Engineer: The target is a bacterial DNA ligase, possibly just one domain of it, and the binder is a nanobody.

Target sequence: MVEQLRACGMTWDEGERTAQAPKPLAGKTVVLTGTLPTLSRDQAKDRLEAAGAKVAGSVSKKTHYVVAGADAGSKLDKAREFGVKVLDEAGLFALLDGAGVDDPPNPEKTDDRA

Starting nanobody: QLQLVESGGGLVQPGGSLRLSCEASGFTVRNYLMYWYRQAPGKQRELVAFINRRGETLYADSVKGRFTISRDNAKNTVYLQMNSLRPEDTAIYYCAKFTNYYGDFTHYWGKGTPVTVSS

Modelled complex:
């Protein structure tokens, strides 16, 4: 018997909502690498997929983001080679939240802070 | 101008507690994801905790059950309550805000507040 099916975690009440909810990462391909400080790889994958992203096992020129944790290896090298944007886990959370809406211009270009 | 000012660090014995504060100016903390990072000597900066706009929180496994992030919107301040401190918690602790401008994902860092856990 497979007990895991009972805990699927449906996020919609099908009677109240349709599948019209916006998916902030629809059309995006993300690769996870290394060990994230707060989420397991499976947890991060589940959140990305719920947000509409495709989570791939390898980095390609089609990859939009690489989320790198500790001890990230060759996938990080591939991200640099293909010019793919690299995020840490904080960046993953910002990406999932749709952060950057109404953010000011990047102050790092005008102020140098640690 | 955006500023993040951390305080509350210090020297504490193992098992002790500290409360770190991060006072923000130039933006309203309620409207952003807010983060605590730490950097131990010779190590990369690592995420410790975060709080989202809805008040939901997540913690690194190494600090779960011991650390609590919170915020006081009236004071525009984010806190990190650190209990049951261990020598491996020794680090400089940084408050951070994340930004995204046309895919230019960056952190705004404070100056940090040092925490030393030693007998």
């Amino acid at each position: 018997m497979v007990e895991q099916l009972r805990a699927c975690g449906m996020t919609w009440d099908e009677g109240e909502r349709t599948a019209q909810a916006p998916k902030p990462l629809a059309g995006k391909t993300v690769v996870l690498t290394g060990t994230l400080p707060t989420l397991s790889r499976d947890q991060a994958k589940d959140r990305l997929e719920a947000a509409g992203a495709k989570v791939a096992g390898s980095v390609s020129k089609k990859t939009h983001y690489v989320v790198a944790g500790a001890d990230a290896g060759s996938k990080l090298d591939k991200a640099r080679e293909f010019g793919v944007k690299v995020l840490d886990e904080a960046g993953l959370f910002a990406l999932l939240d749709g952060a950057g809406v109404d953010d000011p211009p990047n102050p790092e270009k005008t102020d140098d802070r640690a | 101008q955006l500023q993040l000012v951390e305080s509350g660090g210090g020297l504490v014995q193992p098992g002790g507690s500290l409360r770190l504060s991060c006072e923000a100016s130039g933006f309203t903390v309620r409207n952003y994801l807010m983060y605590w990072y730490r950097q131990a000597p010779g190590k990369q900066r690592e995420l410790v905790a975060f709080i989202n706009r809805r008040g939901e929180t997540l913690y690194a496994d190494s600090v779960k059950g011991r650390f609590t992030i919170s915020r006081d919107n009236a004071k525009n301040t984010v806190y990190l309550q650190m209990n049951s401190l261990r020598p491996e918690d020794t680090a400089i602790y940084y408050c951070a805000k994340f930004t995204n401008y046309y895919g230019d994902f960056t952190h705004y860092w404070g100056k940090g507040t040092p925490v030393t856990v030693s007998s």

What does the site look like?

Analyst: It includes a helical stretch around target Glu89 to Asp97, neighboring loops and an acidic C-terminal tail. All structures and outcomes here are a model's predictions, plausible but unconfirmed by measurement. Numbering runs sequentially along each chain, without an antibody scheme. Substitutions are always in the binder, and each variant is compared with the baseline, the best design so far.

Engineer: What happens with Leu58 to Asp in CDR2 and His107 to Leu in CDR3?

Analyst: The model rates this variant less likely to bind. Neither it nor the starting design can be placed reliably on the target, so contacts offer no explanation.

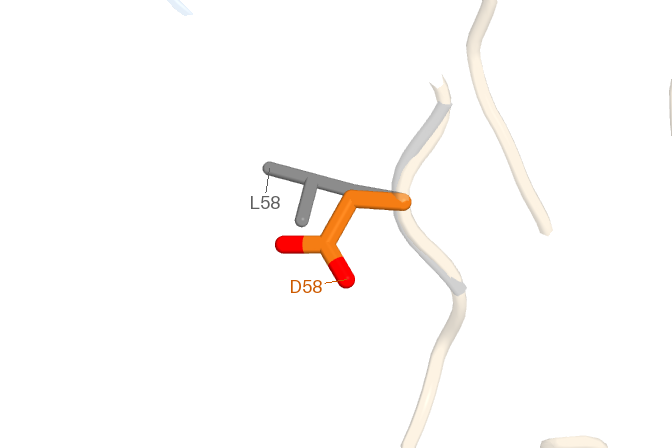
Leu58 to Asp, with the old binder overlaid on the new pose, the old side chain gray and the new orange; target residues, blue in close-ups, are too distant to appear. Each close-up shows one of several predicted models, with close polar atoms joined by dashes; some don't hold up in repeat predictions, and the text doesn't count them.

Engineer: And Phe98 to Ile, in CDR3?

Analyst: That is more likely to bind, by the model, and becomes the baseline. A defined pose emerges, with Ile98 against target Ala90 and Ala94. These small helix residues may accommodate a compact aliphatic group better than an aromatic ring.

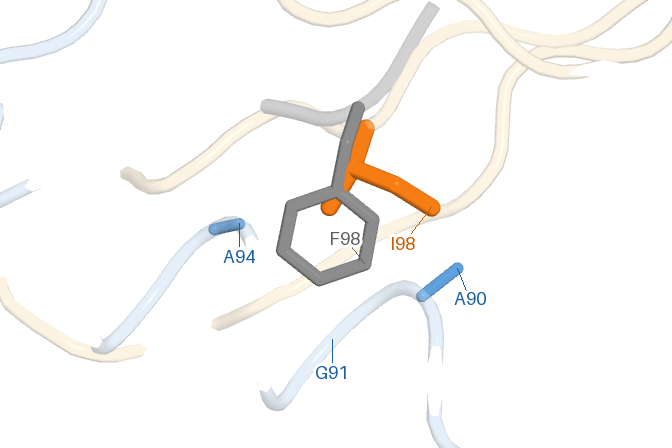
Phe98 to Ile, with target Ala90, Gly91 and Ala94.

Engineer: How about Leu33 to Asn in CDR1 with Asp104 to Tyr in CDR3?

Analyst: Predicted binding becomes less likely. Leu33 rests against target Phe93 and Asp97, whereas Asn33 only hydrogen-bonds to that aspartate. Tyr104 lies against target Lys85, which Asp104 merely grazes, and binder Asn100 loses its hydrogen bond to the target's Ala99 backbone. Either substitution could be responsible.

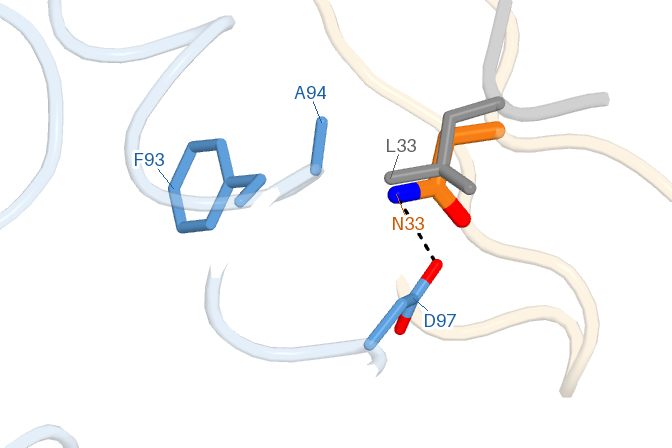
Leu33 to Asn, with target Phe93, Ala94 and Asp97.

Engineer: What does Phe105 to Asn do in CDR3?

Analyst: It makes binding far less likely in the model. Phe105 nestles among target Tyr65, Leu87, Ala94 and Leu95, and with Asn the nanobody has no dependable placement. A small amide probably cannot cover this hydrophobic patch.

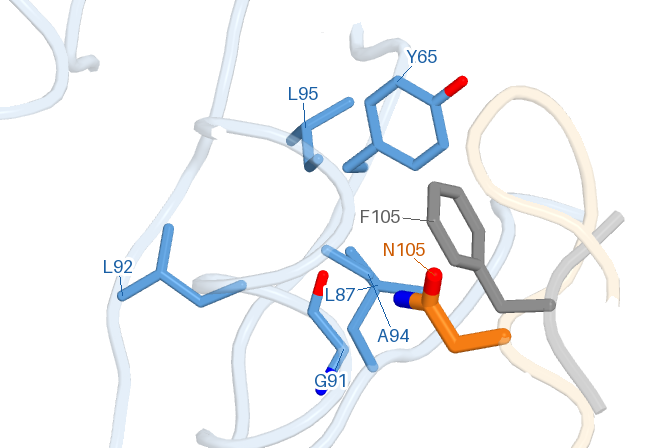
Phe105 to Asn, overlaid on the earlier pose, with target Tyr65, Leu87, Ala94 and Leu95.

Engineer: What about Leu33 to Asn alone?

Analyst: By the model, it is less likely to bind. Packing against target Phe93 and Asp97 gives way to a hydrogen bond to that phenylalanine's backbone. The nanobody moves, and its Asn100 and Gly103 lose hydrogen bonds to target Ala99 and Lys85, respectively. A polar contact seems a poor exchange for nonpolar packing here.

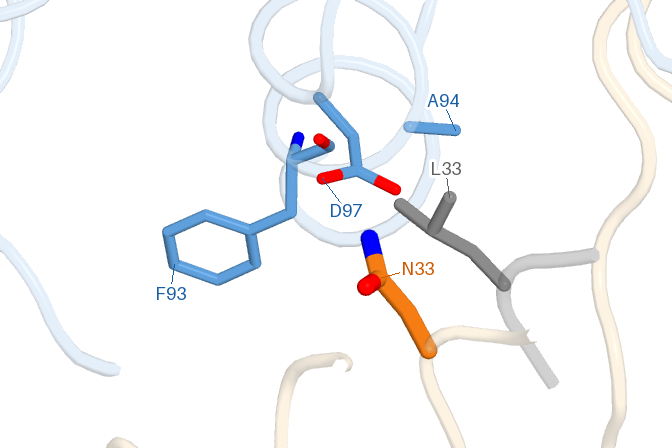
Leu33 to Asn alone, with target Phe93, Ala94 and Asp97.

Engineer: Suppose the substitution is Ile98 to Pro?

Analyst: The predicted chance of binding falls sharply. Ile98's fit against target Ala90 and Ala94 is replaced by an uncertain pose. Proline restricts the backbone and lacks an amide hydrogen, so it may distort CDR3.

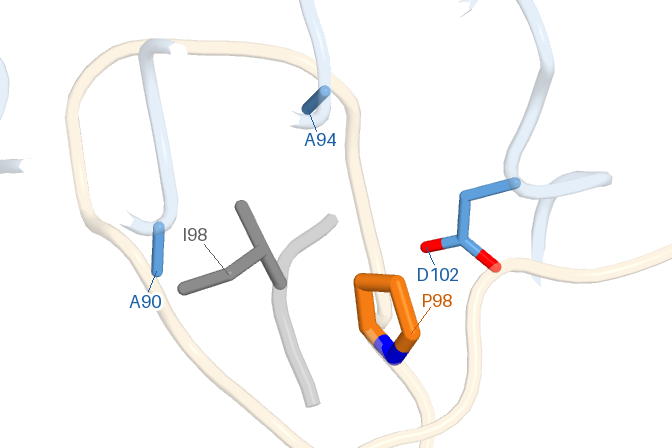
Ile98 to Pro, with target Ala90, Ala94 and Asp102.

Engineer: And Tyr101 to Lys, in CDR3?

Analyst: The model finds it about as likely to bind, so the baseline stays. Neither side chain holds a consistent target contact. As the pose changes, binder Lys97 gains a salt bridge with target Asp102 while binder Gly103 loses its backbone hydrogen bond to target Lys85, perhaps an even trade.

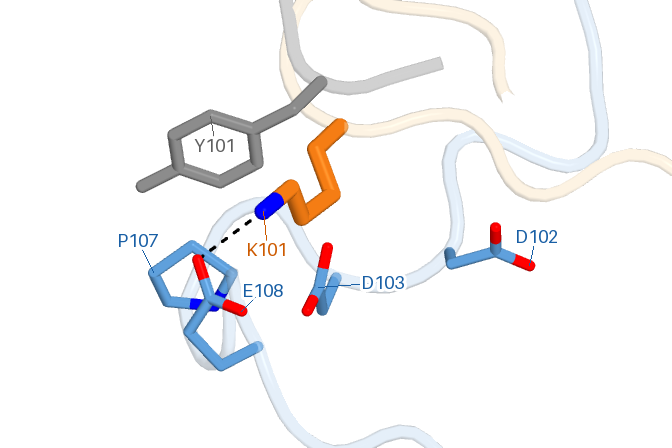
Tyr101 to Lys, with target Asp102, Asp103, Pro107 and Glu108.

Engineer: How does Phe105 to Gln fare?

Analyst: This variant is much less likely to bind, the model says. The ring's contacts with target Tyr65, Leu87, Ala94 and Leu95 go, and no reliable pose remains. Gln is longer than Asn yet fares similarly, suggesting that the patch needs nonpolar surface.

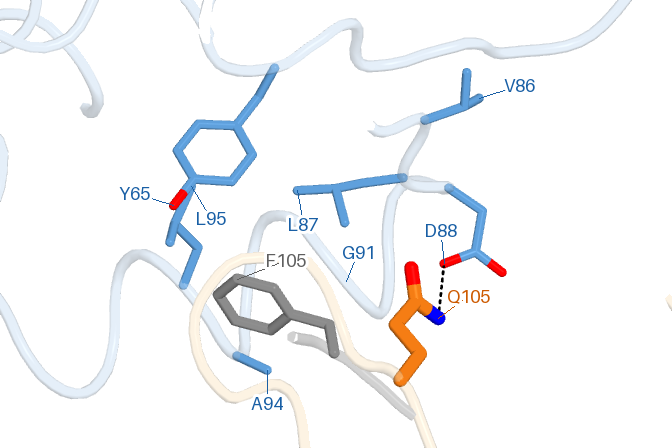
Phe105 to Gln, with target Tyr65, Leu87, Ala94 and Leu95.

Engineer: What of Tyr32 to Ser in CDR1 with Asn100 to Asp in CDR3?

Analyst: The predicted likelihood of binding hardly changes, and the pair is not kept. Ser32 gives up Tyr32's hydrogen bond and packing with target Asp103. Asp100 only brushes target Gly98, instead of bonding to target Ala99. The binder also shifts, its Leu47 leaving target Glu89 and its Phe105 leaving target Tyr65. The contacts do not explain why these losses are tolerated.

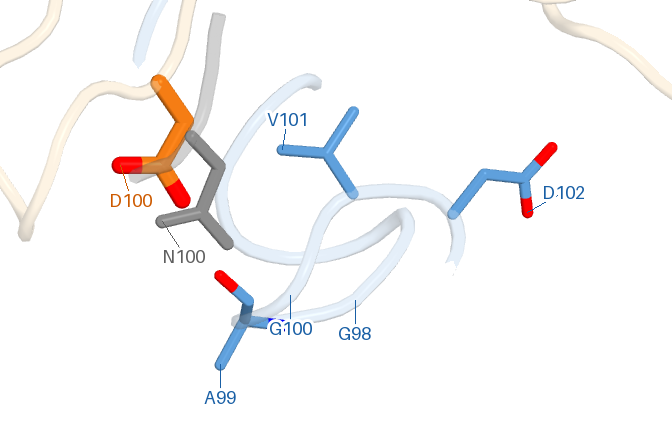
Asn100 to Asp, with target Gly98 through Asp102.

Engineer: And Asn100 to Lys?

Analyst: Binding is about equally likely in the model, so Asn stays. The hydrogen bond to target Ala99 is exchanged for packing against target Asp102 and hydrogen bonds to target Asp103. Those bonds use Lys100's backbone, so they need not depend on its charge.

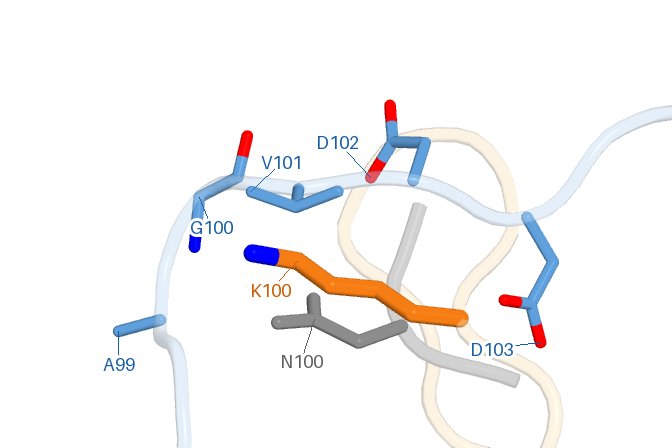
Asn100 to Lys, with target Ala99 through Asp103.

Engineer: What comes of Gly26 to Trp, in CDR1?

Analyst: The model judges it less likely to bind. Neither residue touches the target consistently, so the contacts leave this unexplained.

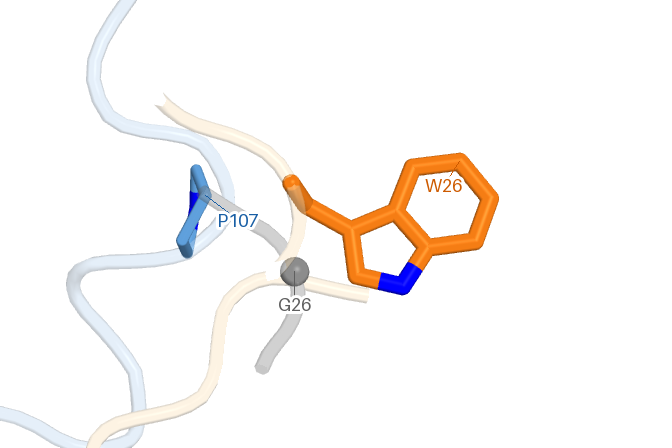
Gly26 to Trp, with target Pro107.

Engineer: How about Ile98 to Val with Tyr101 to Ala?

Analyst: Together they lower the predicted likelihood of binding. In a shifted pose, Val98 reaches target Ala94 but no longer target Ala90, while binder position 101 still has no lasting contact. Valine may be too short, though the pairing prevents assigning blame.

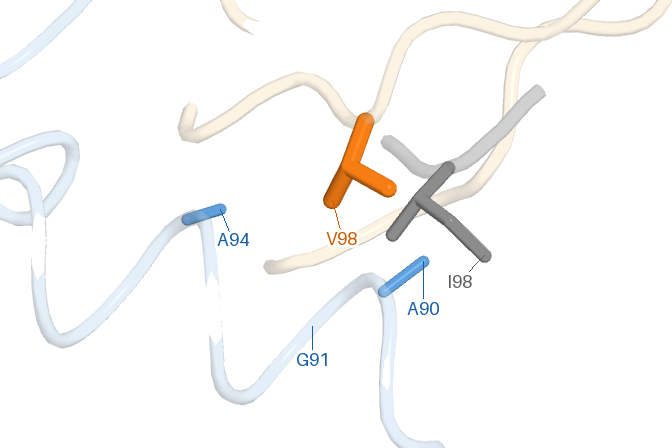
Ile98 to Val, with target Ala90, Gly91 and Ala94.

Engineer: And Asn100 to Gln with His107 to Asp?

Analyst: That variant is far less likely to bind, by the model. In the baseline, Asn100 hydrogen-bonds to the target's Ala99 backbone and His107 to target Asp88; the variant cannot be positioned with confidence. Asp107 might be repelled by target Asp88, but its effect is not isolated.

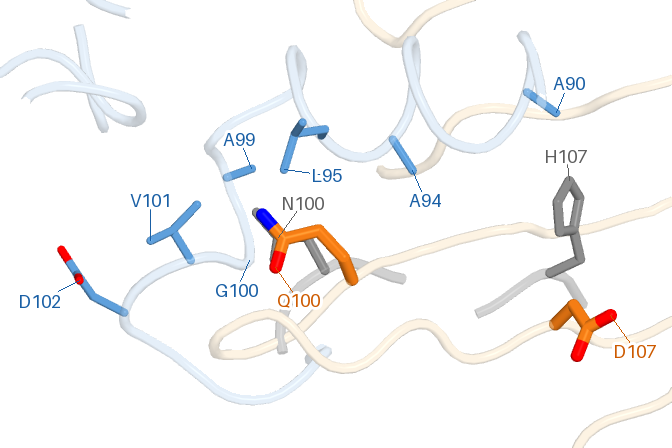
Asn100 to Gln and His107 to Asp, with target Ala90, Ala94, Leu95 and Ala99 through Asp102.

Engineer: What about Tyr102 to Trp and Phe105 to Trp, both in CDR3?

Analyst: Binding is predicted to be less likely. Trp105 keeps target Ala94 and Leu95 but misses target Tyr65 and Leu87. Binder position 102 goes from skimming target Lys85 and Val101 to skimming target Asp103, and the altered pose brings binder Tyr101 against target Pro107. The larger ring at 105 may fit less well, although either substitution could matter.

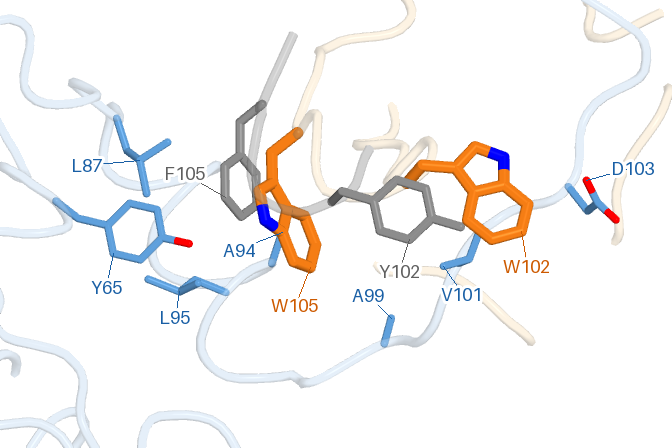
Phe105 to Trp and Tyr102 to Trp, with target Tyr65, Leu87, Ala94, Leu95, Val101 and Asp103.

Engineer: And Tyr32 to Ser with Thr106 to Phe, the latter in CDR3?

Analyst: The model finds this more likely to bind, and both substitutions enter the baseline. Thr106 has no stable partner, whereas Phe106 lies against target Asp112 and Arg113. Ser32 drops the contacts with target Asp103. The binder repositions, its Tyr101 meeting target Pro104 and its Phe105 leaving target Tyr65. A broad ring against the tail plausibly helps, but neither substitution is seen alone.

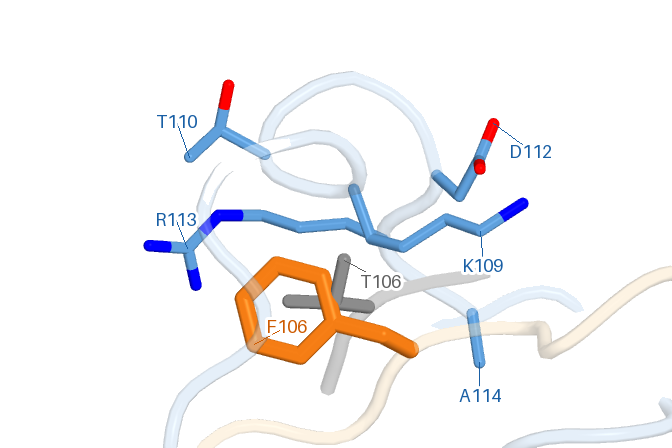
Thr106 to Phe, with target Lys109, Thr110, Asp112, Arg113 and Ala114.

Engineer: What does Asn52 to Leu do in CDR2?

Analyst: It makes predicted binding more likely and is carried forward. Asn52 has no regular contact, but Leu52 meets target Phe93, a natural partner for a nonpolar side chain. With a change of pose, binder Arg45 forms a salt bridge with target Asp112, and binder Phe50 reaches target Thr38 and Glu89. These gains apparently outweigh binder Leu33 leaving target Asp97, and target Ala90 losing a hydrogen bond from binder Tyr35 and packing from binder Tyr37.

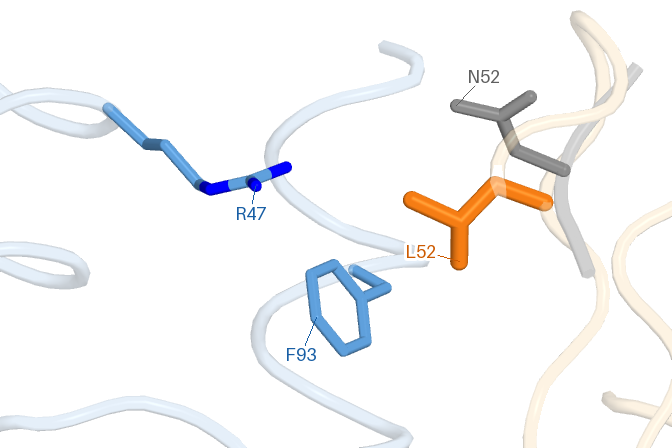
Asn52 to Leu, with target Arg47 and Phe93.

Engineer: How does His107 to Leu do by itself?

Analyst: Binding becomes far less likely, according to the model. His107 hydrogen-bonds to target Asp88, pairs backbones with target Asp112 and rests against target Asp112 and Ala114. Leu107 touches only target Ala90. Binder Arg45 loses its salt bridge, and binder Phe50 leaves target Glu89 and Ala90. New hydrogen bonds from binder Tyr35 to target Ala90 and binder Arg53 to target Asp97 do not compensate. Histidine's polar ring probably suits these acidic surroundings better.

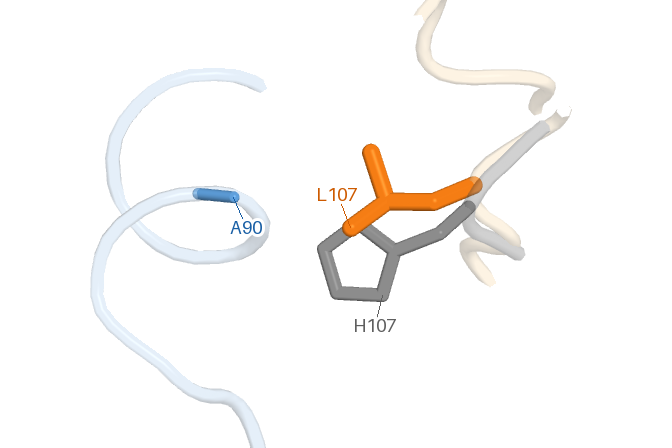
His107 to Leu, with the old binder overlaid on the new pose beside target Ala90.

Engineer: And Tyr101 to Thr?

Analyst: The modelled chance of binding is essentially unchanged, and the baseline stands. Thr101 lacks Tyr101's contact with target Pro105, and binder Thr99 stops packing against target Asp103. Both contacts appear dispensable.

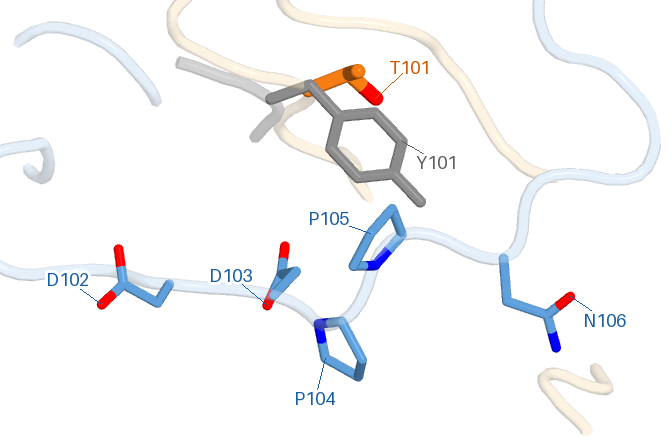
Tyr101 to Thr, with target Asp102 through Asn106.

Engineer: What about Thr99 to Asn, in CDR3?

Analyst: By the model, it is about as likely to bind, so Thr remains. Asn99 still lies against target Asp103 but lacks the hydrogen bond to target Asn106, which seems to contribute little.

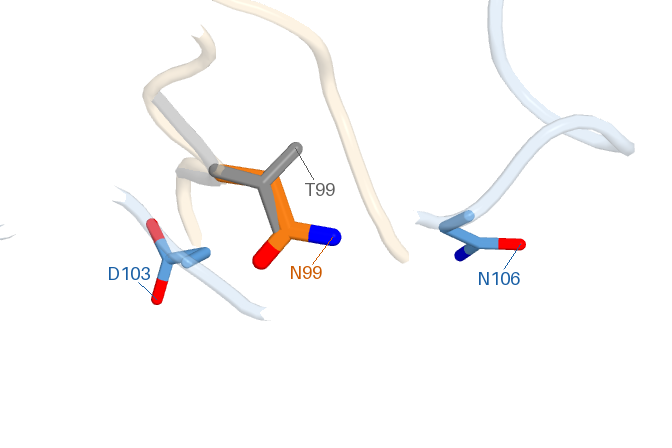
Thr99 to Asn, with target Asp103 and Asn106.

Engineer: Which design is best overall?

Analyst: The one carrying Tyr32 to Ser, Asn52 to Leu, Phe98 to Ile and Thr106 to Phe. The model is confident of its interface and rates it far more likely to bind than the start.

Its sequence: QLQLVESGGGLVQPGGSLRLSCEASGFTVRNSLMYWYRQAPGKQRELVAFILRRGETLYADSVKGRFTISRDNAKNTVYLQMNSLRPEDTAIYYCAKITNYYGDFFHYWGKGTPVTVSS

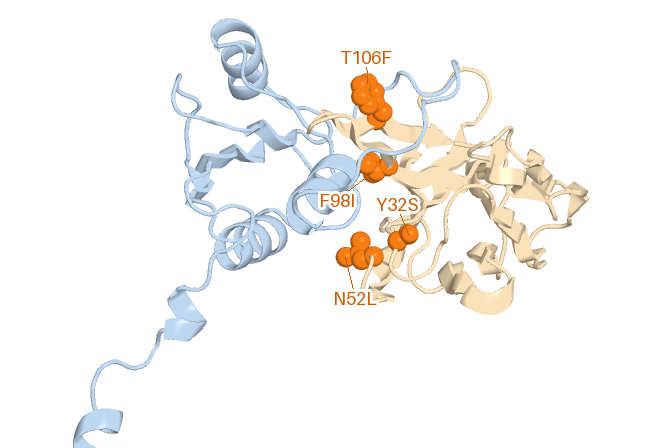
The whole final complex, with the target pale blue, the binder pale orange and side chains that differ from the start as orange spheres.

Engineer: So what does this target want from a binder?

Analyst: The predictions favor nonpolar side chains along the helix: binder Leu33 and Leu52 against target Phe93, binder Ile98 across target Ala90 and Ala94, and binder Phe105 against target Ala94 and Leu95. Binder Phe50 and Leu58 extend that surface toward target Thr38.

Beside it, they favor binder His107 hydrogen-bonding to target Asp88, and probably an aromatic at binder position 106 against the tail. Modelled salt bridges link binder Arg45, Glu56 and Lys97 to target Asp112, Arg47 and Asp103, respectively, and binder Asp104 to target Lys85 and Arg113.

Binder positions 99 to 101 tolerate several substitutions. Elsewhere in the binder, the predictions argue most strongly against amides at 105, proline at 98 and leucine at 107, and also against Asn at 33, Phe at 98 and Trp at 26.